The target is a bacterial glucuronosyltransferase.

Target sequence: MIFVTVGHELRFDRLIEGLDDWSLATGYQDIFAQVAELGDDGYRPKNFKWQSFLDPDSFKSNFDQADLIVAHAGMGTIITALTLKKPLLIMPRKGSLKETRNDHQIATAEQFSRRTGIYVAKDETELGATLDHLIANPPPKINEAASQFAEPQLIQAIRSFIYNGKPQELT

Starting minibinder sequence: MTLRDKIAAVLERQVRRASASGDPQAAQRLRALFEVALVAVRLFLERGDEDYSEEELEREFSE

Predicted starting complex, target first:
């Protein structure tokens, strides 16, 4: 099952329509999409199930059950995928298309493009080939050892980077 | 309140929330938060032409 999420603030028609086109062309329908508020003119998927909003328990359940997450390049989504060790395909919103306020998601996608378990489609024209590859070559489970570190050390490392511009090593 | 102060406050809240959750995946979440925080700080500060509220920053780390 593929779980698709775009967050609750802004719809993302370019992603959802691109996924619908791929689903129709290939016959792959084992998809559930959280698409936000669509209003009168938002793109409504034709070939897979969708819902505008999910409560926290339903969101977590769909995320946990998924073999692949497909999403906007939102930092919260990346945090959740890394936490739950789920393969993640992201496509960034573009500020120039008024899909978000600026181009931060493009930069986010670039920064994570080499991260094990994170895959990037730069735009909707790359979705189909990327999905075909991931379905044919299922990603291995992300098997990173969780390191334990104290909350104060993490807070201090973050503060040091924010105010001094250099990351502190975690001990 | 500067943008740096807002980012620090939001990220510290996220770290404390994850630590207090009792979630068996808390350690994985803290590591994910750190990895994403390093990227986020670069993006918000290096492209810091834009002012963000704490609510907007909280949404960035939630969605």
């Amino acid at each position: 099952m593929i779980f698709v999420t775009v967050g609750h603030e802004l719809r993302f028609d370019r992603l959802i329509e691109g996924l619908d086109d791929w689903s129709l062309a290939t016959g792959y329908q084992d998809i559930f999409a959280q698409v936000a508020e669509l209003g009168d003119d938002g793109y409504r998927p034709k070939n897979f199930k969708w819902q505008s909003f999910l409560d926290p328990d339903s969101f977590k359940s769909n995320f946990d059950q998924a073999d692949l997450i497909v999403a906007h390049a939102g930092m919260g989504t990346i945090i959740t995928a890394l936490t739950l060790k789920k393969p993640l395909l992201i496509m960034p919103r573009k500020g120039s298309l008024k899909e978000t306020r600026n181009d931060h998601q493009i930069a986010t996608a670039e920064q994570f493009s080499r991260r094990t378990g994170i895959y990037v489609a730069k735009d909707e024209t790359e979705l189909g080939a990327t999905l075909d590859h991931l379905i044919a070559n299922p990603p291995p489970k992300i098997n990173e050892a969780a390191s334990q570190f104290a909350e104060p050390q993490l807070i201090q490392a973050i503060r040091s980077f924010i105010y001094n511009g250099k990351p502190q090593e975690l001990t | 309140m500067t943008l740096r102060d807002k980012i620090a406050a939001v990220l510290e809240r996220q770290v404390r929330r994850a630590s207090a959750s009792g979630d068996p995946q808390a350690a994985q979440r803290l590591r994910a938060l750190f990895e994403v925080a390093l990227v986020a700080v670069r993006l918000f500060l290096e492209r810091g032409d834009e002012d963000y509220s704490e609510e907007e920053l909280e949404r960035e780390f939630s969605e």

All structures and binding outcomes here are computed predictions, with no measurements behind them.

## Step 1: Arg4 and Glu60

Against the starting binder, the variant with Arg4 to Met and Glu60 to Pro loses heavily on predicted affinity. Arg4 originally hydrogen-bonds to the backbone of target Ile162, and Glu60 makes a backbone bond with target Gly76. Proline may distort helix 3, but the variant cannot be placed reliably, so the cause is uncertain.

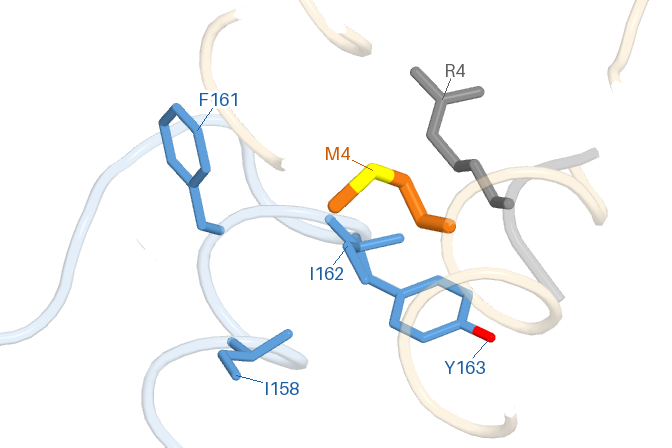
Arg4 (gray) to Met (orange), overlaid on the earlier pose, with target Ile162 and Tyr163 in blue. Each close-up shows one of several predicted models, with close polar atoms joined by dashes; the text follows the consensus of the predictions, so the two can differ.

## Step 2: Ile7 and Phe61

Ile7 to Trp with Phe61 to Tyr is predicted to leave the binder less able to bind. Trp7 only grazes target Ile162, where isoleucine packs. Tyr61 trades target Met75 for Ile79 and takes over the backbone bond to target Gly76 from binder Glu60. Either larger side chain may fit poorly.

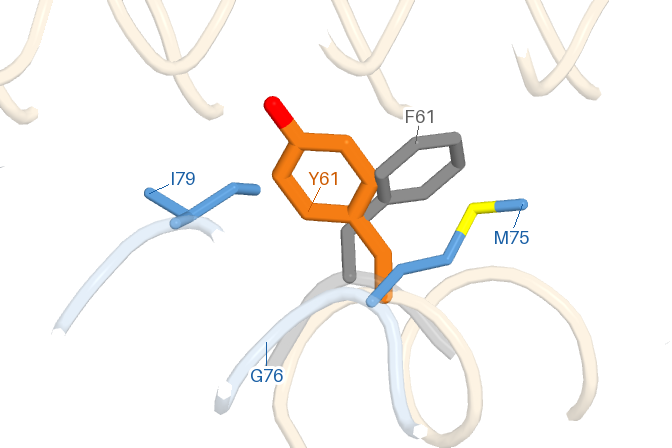
Phe61 to Tyr, with target Met75, Gly76 and Ile79.

## Step 3: Arg31 and Val36

With Arg31 to Thr and Val36 to Leu, computed affinity is far lower than the running best's. Thr31 gains a hydrogen bond to target Ser147, and Leu36 keeps target Met75 and Ile79. However, binder Arg29, Leu33 and Glu35 lose packing, suggesting that helix 2 sits less snugly.

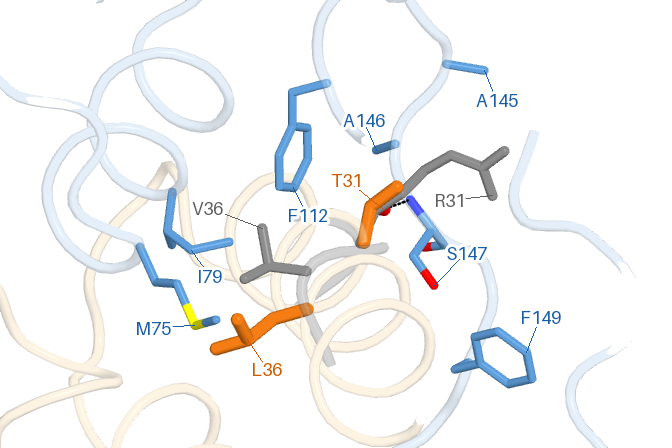
Arg31 to Thr and Val36 to Leu, with target Met75, Ile79 and Ser147.

## Step 4: Ala8, Glu35 and Val36

In the model, Ala8 to Arg, Glu35 to Met and Val36 to Thr appear to worsen binding. Arg8 replaces binder Arg4 on target Ile162, Met35 gives up the salt bridge to target Arg115, and Thr36 brings a hydroxyl to the target's nonpolar Met75 and Ile79. Any of these could contribute.

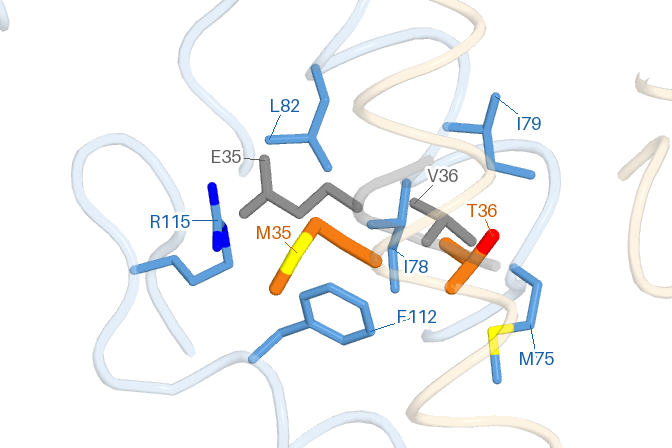
Val36 to Thr and Glu35 to Met, with target Met75, Ile79 and Arg115.

## Step 5: Glu12 and Phe61

As a result of Glu12 to Asn and Phe61 to Lys, much predicted affinity is lost. No dependable bound structure emerges. Plausibly, neutral asparagine cannot replace the salt bridge to target Arg159, and lysine is a poor substitute for a ring against target Met75.

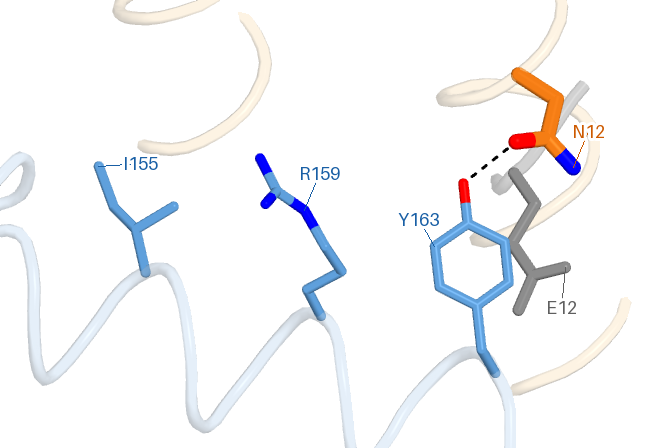
Glu12 to Asn, with target Ile155, Arg159 and Tyr163.

## Step 6: Glu12 and Leu33

The prediction for Glu12 to Arg with Leu33 to Ala is a probable loss in affinity. Reversing the charge removes the bridge to target Arg159, and Arg12 lies against target Ile162 instead. Ala33 hardly reaches target Ile79, so lost hydrophobic packing may also count.

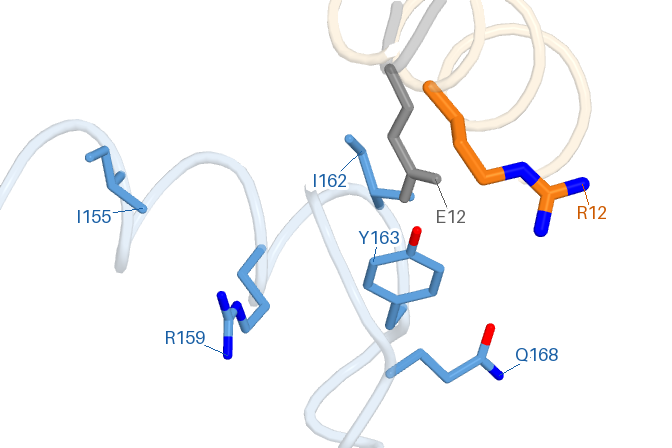
Glu12 to Arg, with target Ile155, Arg159 and Ile162.

## Step 7: Gln25 and Leu38

Against the running best, still the starting design, Gln25 to Glu with Leu38 to Gln wins on predicted affinity. In the binder's first loop, Glu25 gains a salt bridge to target Lys60 and rests against target Leu84. Gln38 keeps leucine's contact with target Phe161. The new charge pair is a plausible cause, though it is not tested alone. Both substitutions carry forward.

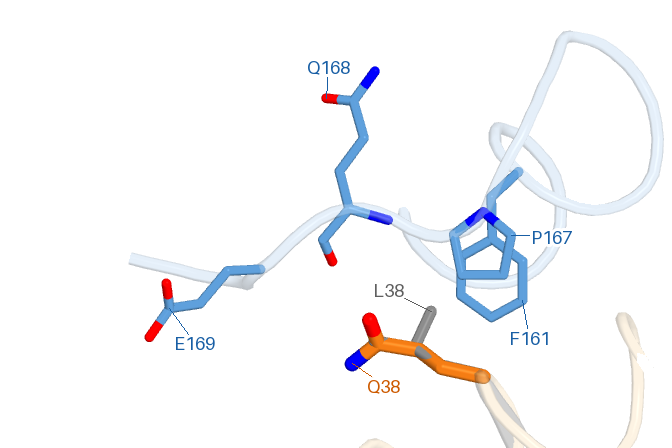
Leu38 to Gln, with target Phe161 and Gln168.

## Step 8: Ser19, Glu50 and Glu56

Ser19 to Arg, Glu50 to Asp and Glu56 to Tyr are expected to leave the binder about as able to bind. Arg19 gains a salt bridge to target Glu151, while positions 50 and 56 lose theirs to target Arg101. The effects may cancel, and the running best stands.

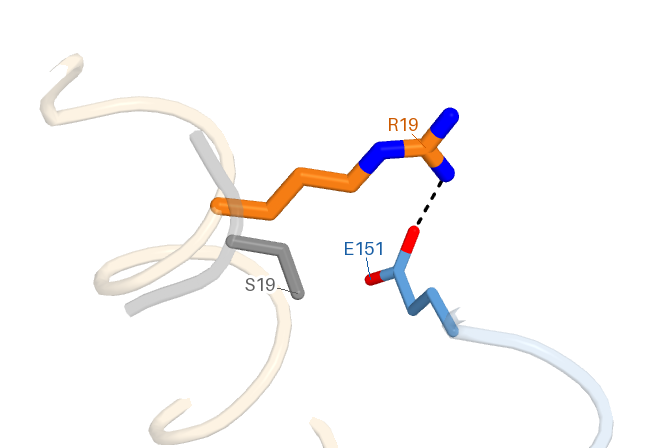
Ser19 to Arg, with target Glu151.

## Step 9: Gln28 and Val39

For Gln28 to Lys with Val39 to Met, modelled affinity is far lower. Lys28 loses contact with target Lys85, perhaps through repulsion, and binder Glu25 loses its bridge to target Lys60. Met39 still meets target Gln111 and Phe112, though its length may unsettle nearby packing.

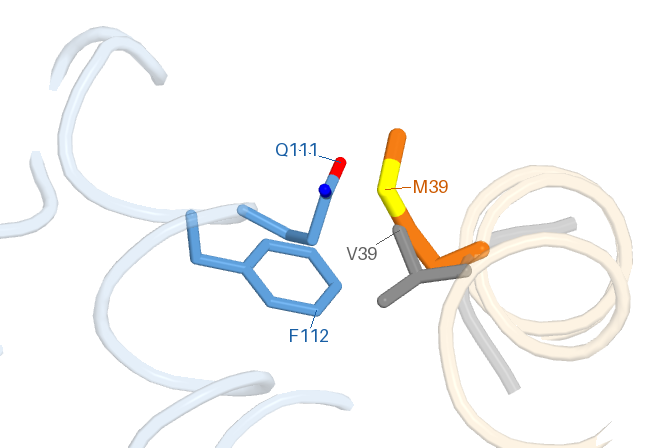
Val39 to Met, with target Gln111 and Phe112.

## Step 10: Glu56 and Ser62

As modelled, Glu56 to Lys with Ser62 to Ala appears to weaken binding. A salt bridge to target Arg101 becomes a meeting of positive charges, and binder Asp51 and Tyr52 also lose contacts with that arginine. Repulsion seems the likelier cause, since position 62 only brushes target Gly76 either way.

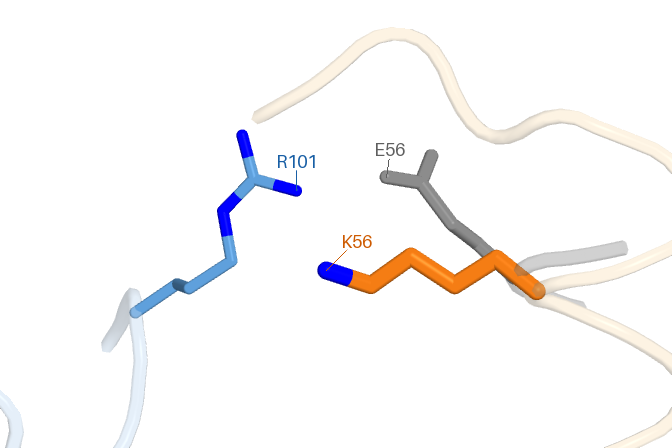
Glu56 to Lys, with target Arg101.

## Step 11: Glu25, Gln28 and Glu35

Following Glu25 to Ser, Gln28 to Thr and Glu35 to Ile, predicted affinity falls. The salt bridges to target Lys60 and Arg115 disappear, as does contact with target Lys85. Ile35 settles against target Leu82, Phe112 and Arg115, apparently without making up the difference.

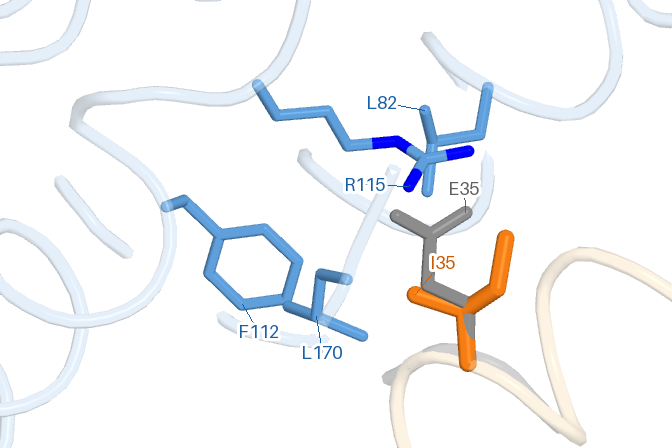
Glu35 to Ile, with target Leu82, Phe112 and Arg115.

## Step 12: Ala27, Ala32 and Asp49

Ala27 to Tyr, Ala32 to Tyr and Asp49 to Asn read as a large loss in computed affinity. Tyr27 gains a hydrogen bond to the backbone of target Glu151, and position 49 has no lasting contact before or after. Tyr32 exchanges target Ile79 for Thr83, perhaps because its ring cannot fit where alanine sits.

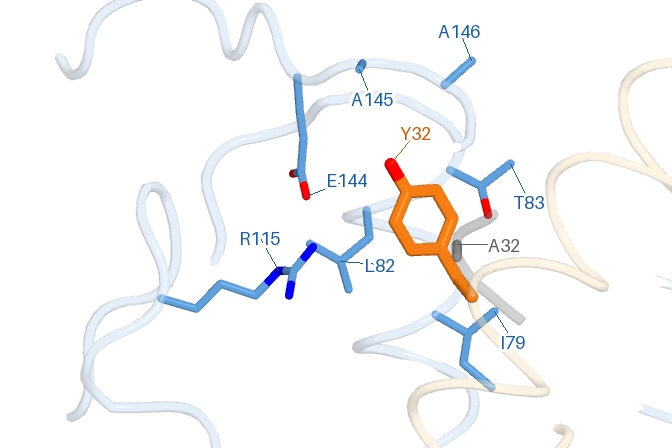
Ala32 to Tyr, with target Ile79, Leu82 and Thr83.

## Step 13: Ala32 and Ser62

Against the running best, Ala32 to Tyr with Ser62 to Ala loses heavily on predicted affinity. Tyr32 keeps target Ile79 and Leu82 and adds Arg115, but binder Phe34, Val36 and Ala40 lose contacts. Position 62 stays peripheral. Tyr32 accompanies large losses here and in step 12, suggesting that this position needs to be small.

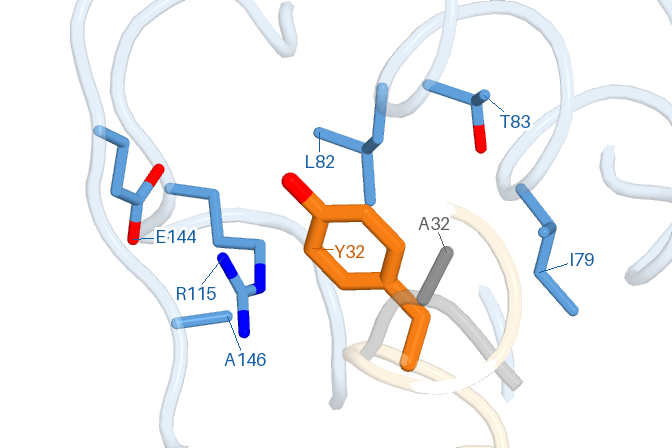
Ala32 to Tyr, with target Ile79, Leu82 and Arg115.

## Step 14: Ser19 and Asp49

Ser19 to Ala with Asp49 to Thr is predicted to leave binding much the same. Alanine meets target Glu151 as serine does, suggesting the hydroxyl is dispensable, and position 49 still has no steady partner. The running best is unchanged.

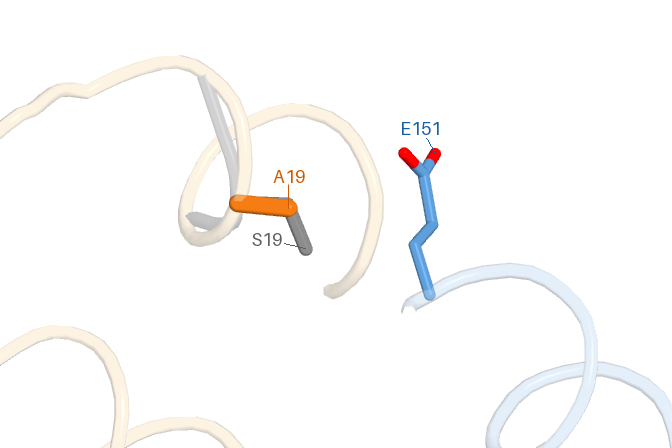
Ser19 to Ala, with target Glu151.

## Step 15: Ser19, Phe34 and Ala37

With Ser19 to Ala, Phe34 to Tyr and Ala37 to Gly, computed affinity is higher. Tyr34 keeps target Leu154 and Ala157, trades other packing for target Phe149, and hydrogen-bonds to the backbone of target Gln168. Ala19 stays on target Glu151, while Gly37 gives up a faint contact with target Phe161. A ring that can also hydrogen-bond may suit this site, but its effect is not isolated. All three carry forward.

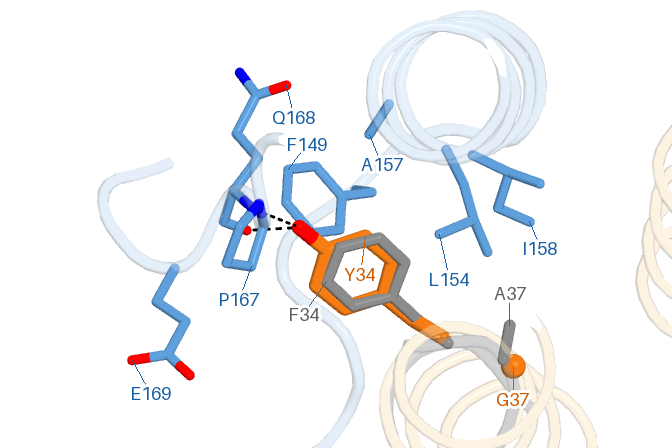
Phe34 to Tyr and Ala37 to Gly, with target Phe149, Leu154, Ala157 and Gln168.

## Step 16: Ala40 and Arg47

In the model, Ala40 to Gly with Arg47 to Asn appears to improve binding. Gly40 largely lets go of target Met75, and Asn47 of target His104. Binder Phe61 now meets that methionine, and binder Glu60 replaces Tyr52 on the histidine. The smaller residues may make room for helix 3. Both carry forward.

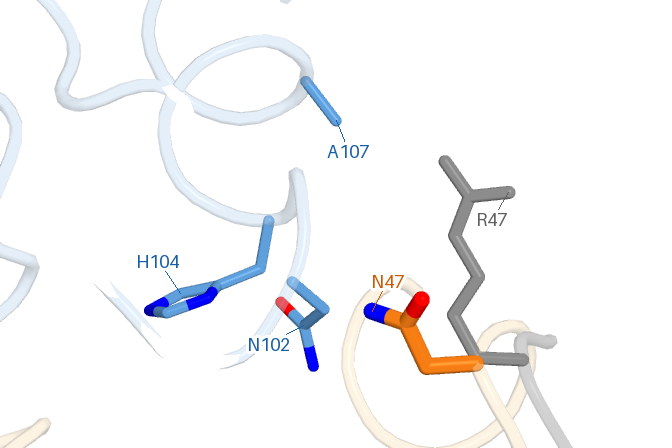
Arg47 to Asn, with target Asn102 and His104.

## Step 17: Leu43, Tyr52 and Glu60

As a result of Leu43 to Ser, Tyr52 to Trp and Glu60 to Ala, predicted affinity drops. Ser43 swaps packing against target Ala107 and Thr108 for hydrogen bonds to target Thr108 and Gln111. Trp52 loses the bond to target Asn102, and Ala60 those to target Gly76 and His104. The new polar contacts apparently fail to compensate.

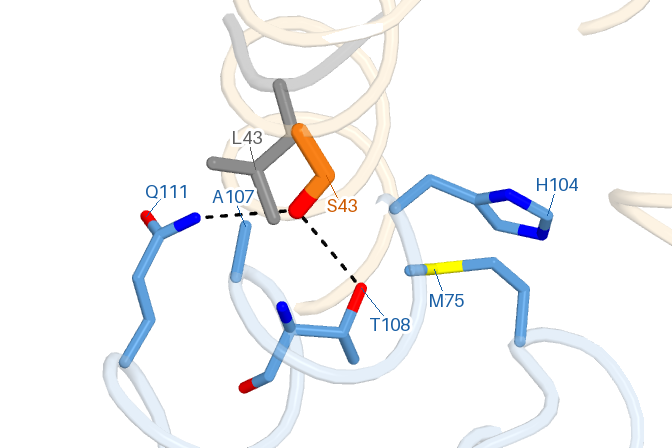
Leu43 to Ser, with target Ala107, Thr108 and Gln111.

## Step 18: Leu30, Leu43 and Glu63

Leu30 to Phe, Leu43 to Ile and Glu63 to Gln probably make no real difference to modelled affinity. Phe30 adds contact with target Glu151, and Ile43 with target Met75 and His104. Gln63 loses target His8 but keeps its bonds to target His72 and Thr77, which use the binder's backbone. Gains and losses may balance, and none of the substitutions is kept.

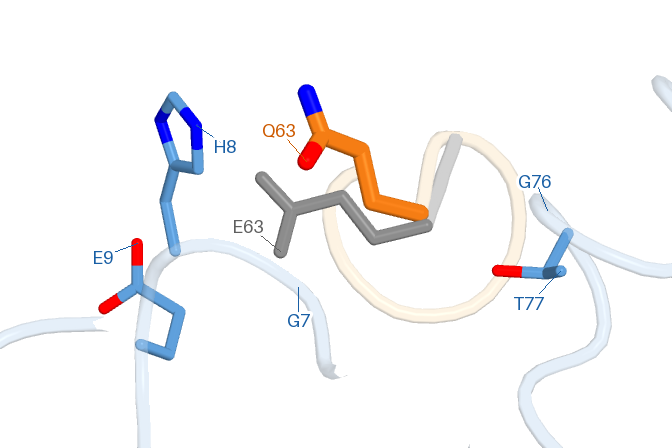
Glu63 to Gln, with target Gly7, His8 and Thr77.

## Step 19: Asp5, Glu12 and Leu45

Against the running best, the variant with Asp5 to Gly, Glu12 to Phe and Leu45 to Phe loses on predicted affinity. Gly5 drops the hydrogen bond to target Tyr163, and Phe45 finds no stable contact. Phe12 lies across target Arg159, Ile162 and Tyr163 but forms no salt bridge, a possible cost shared with steps 5 and 6.

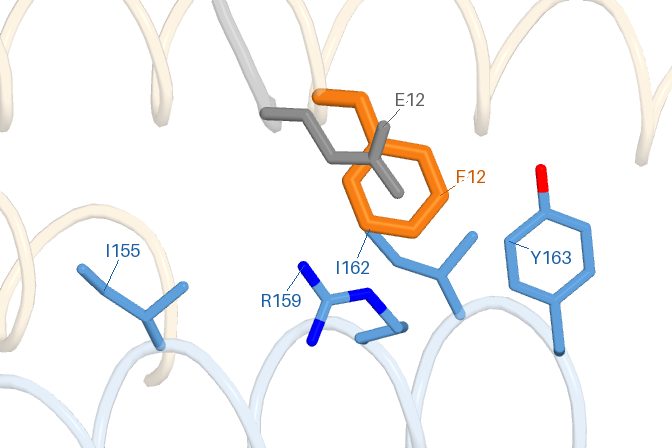
Glu12 to Phe, with target Arg159, Ile162 and Tyr163.

## Final design

The overall best comes from step 16 and is predicted to bind far better than the start. It carries Ser19 to Ala, Gln25 to Glu, Phe34 to Tyr, Ala37 to Gly, Leu38 to Gln, Ala40 to Gly and Arg47 to Asn.

Final sequence: MTLRDKIAAVLERQVRRAAASGDPEAAQRLRALYEVGQVGVRLFLENGDEDYSEEELEREFSE

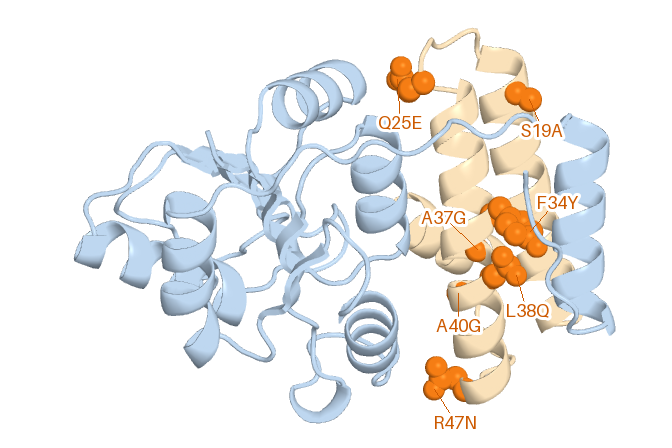
The final complex, with the target pale blue, the binder pale orange and the substituted side chains as orange spheres.

## What the target wants

The predictions favor a closely fitted hydrophobic center. Binder Leu11, Val15 and Tyr34 cover the target helix around Leu154 and Ile158. Binder Ala32, Leu33, Val36 and Phe61 cover target Met75 and Ile79, while leucine or isoleucine at 43 meets target Ala107 and Thr108. Smaller residues at 40 and 47 appear to help binder Glu60 reach target His104.

Around this center, the predictions favor acids at binder positions 12, 25, 35 and 56, facing target Arg159, Lys60, Arg115 and Arg101 respectively. Because every step combines substitutions, single-position preferences are inferences. They argue against swapping these acids for neutral or positive residues, placing a bulky ring at 32, putting lysine at 28 or proline at 60, and making 36, 43 or 61 more polar.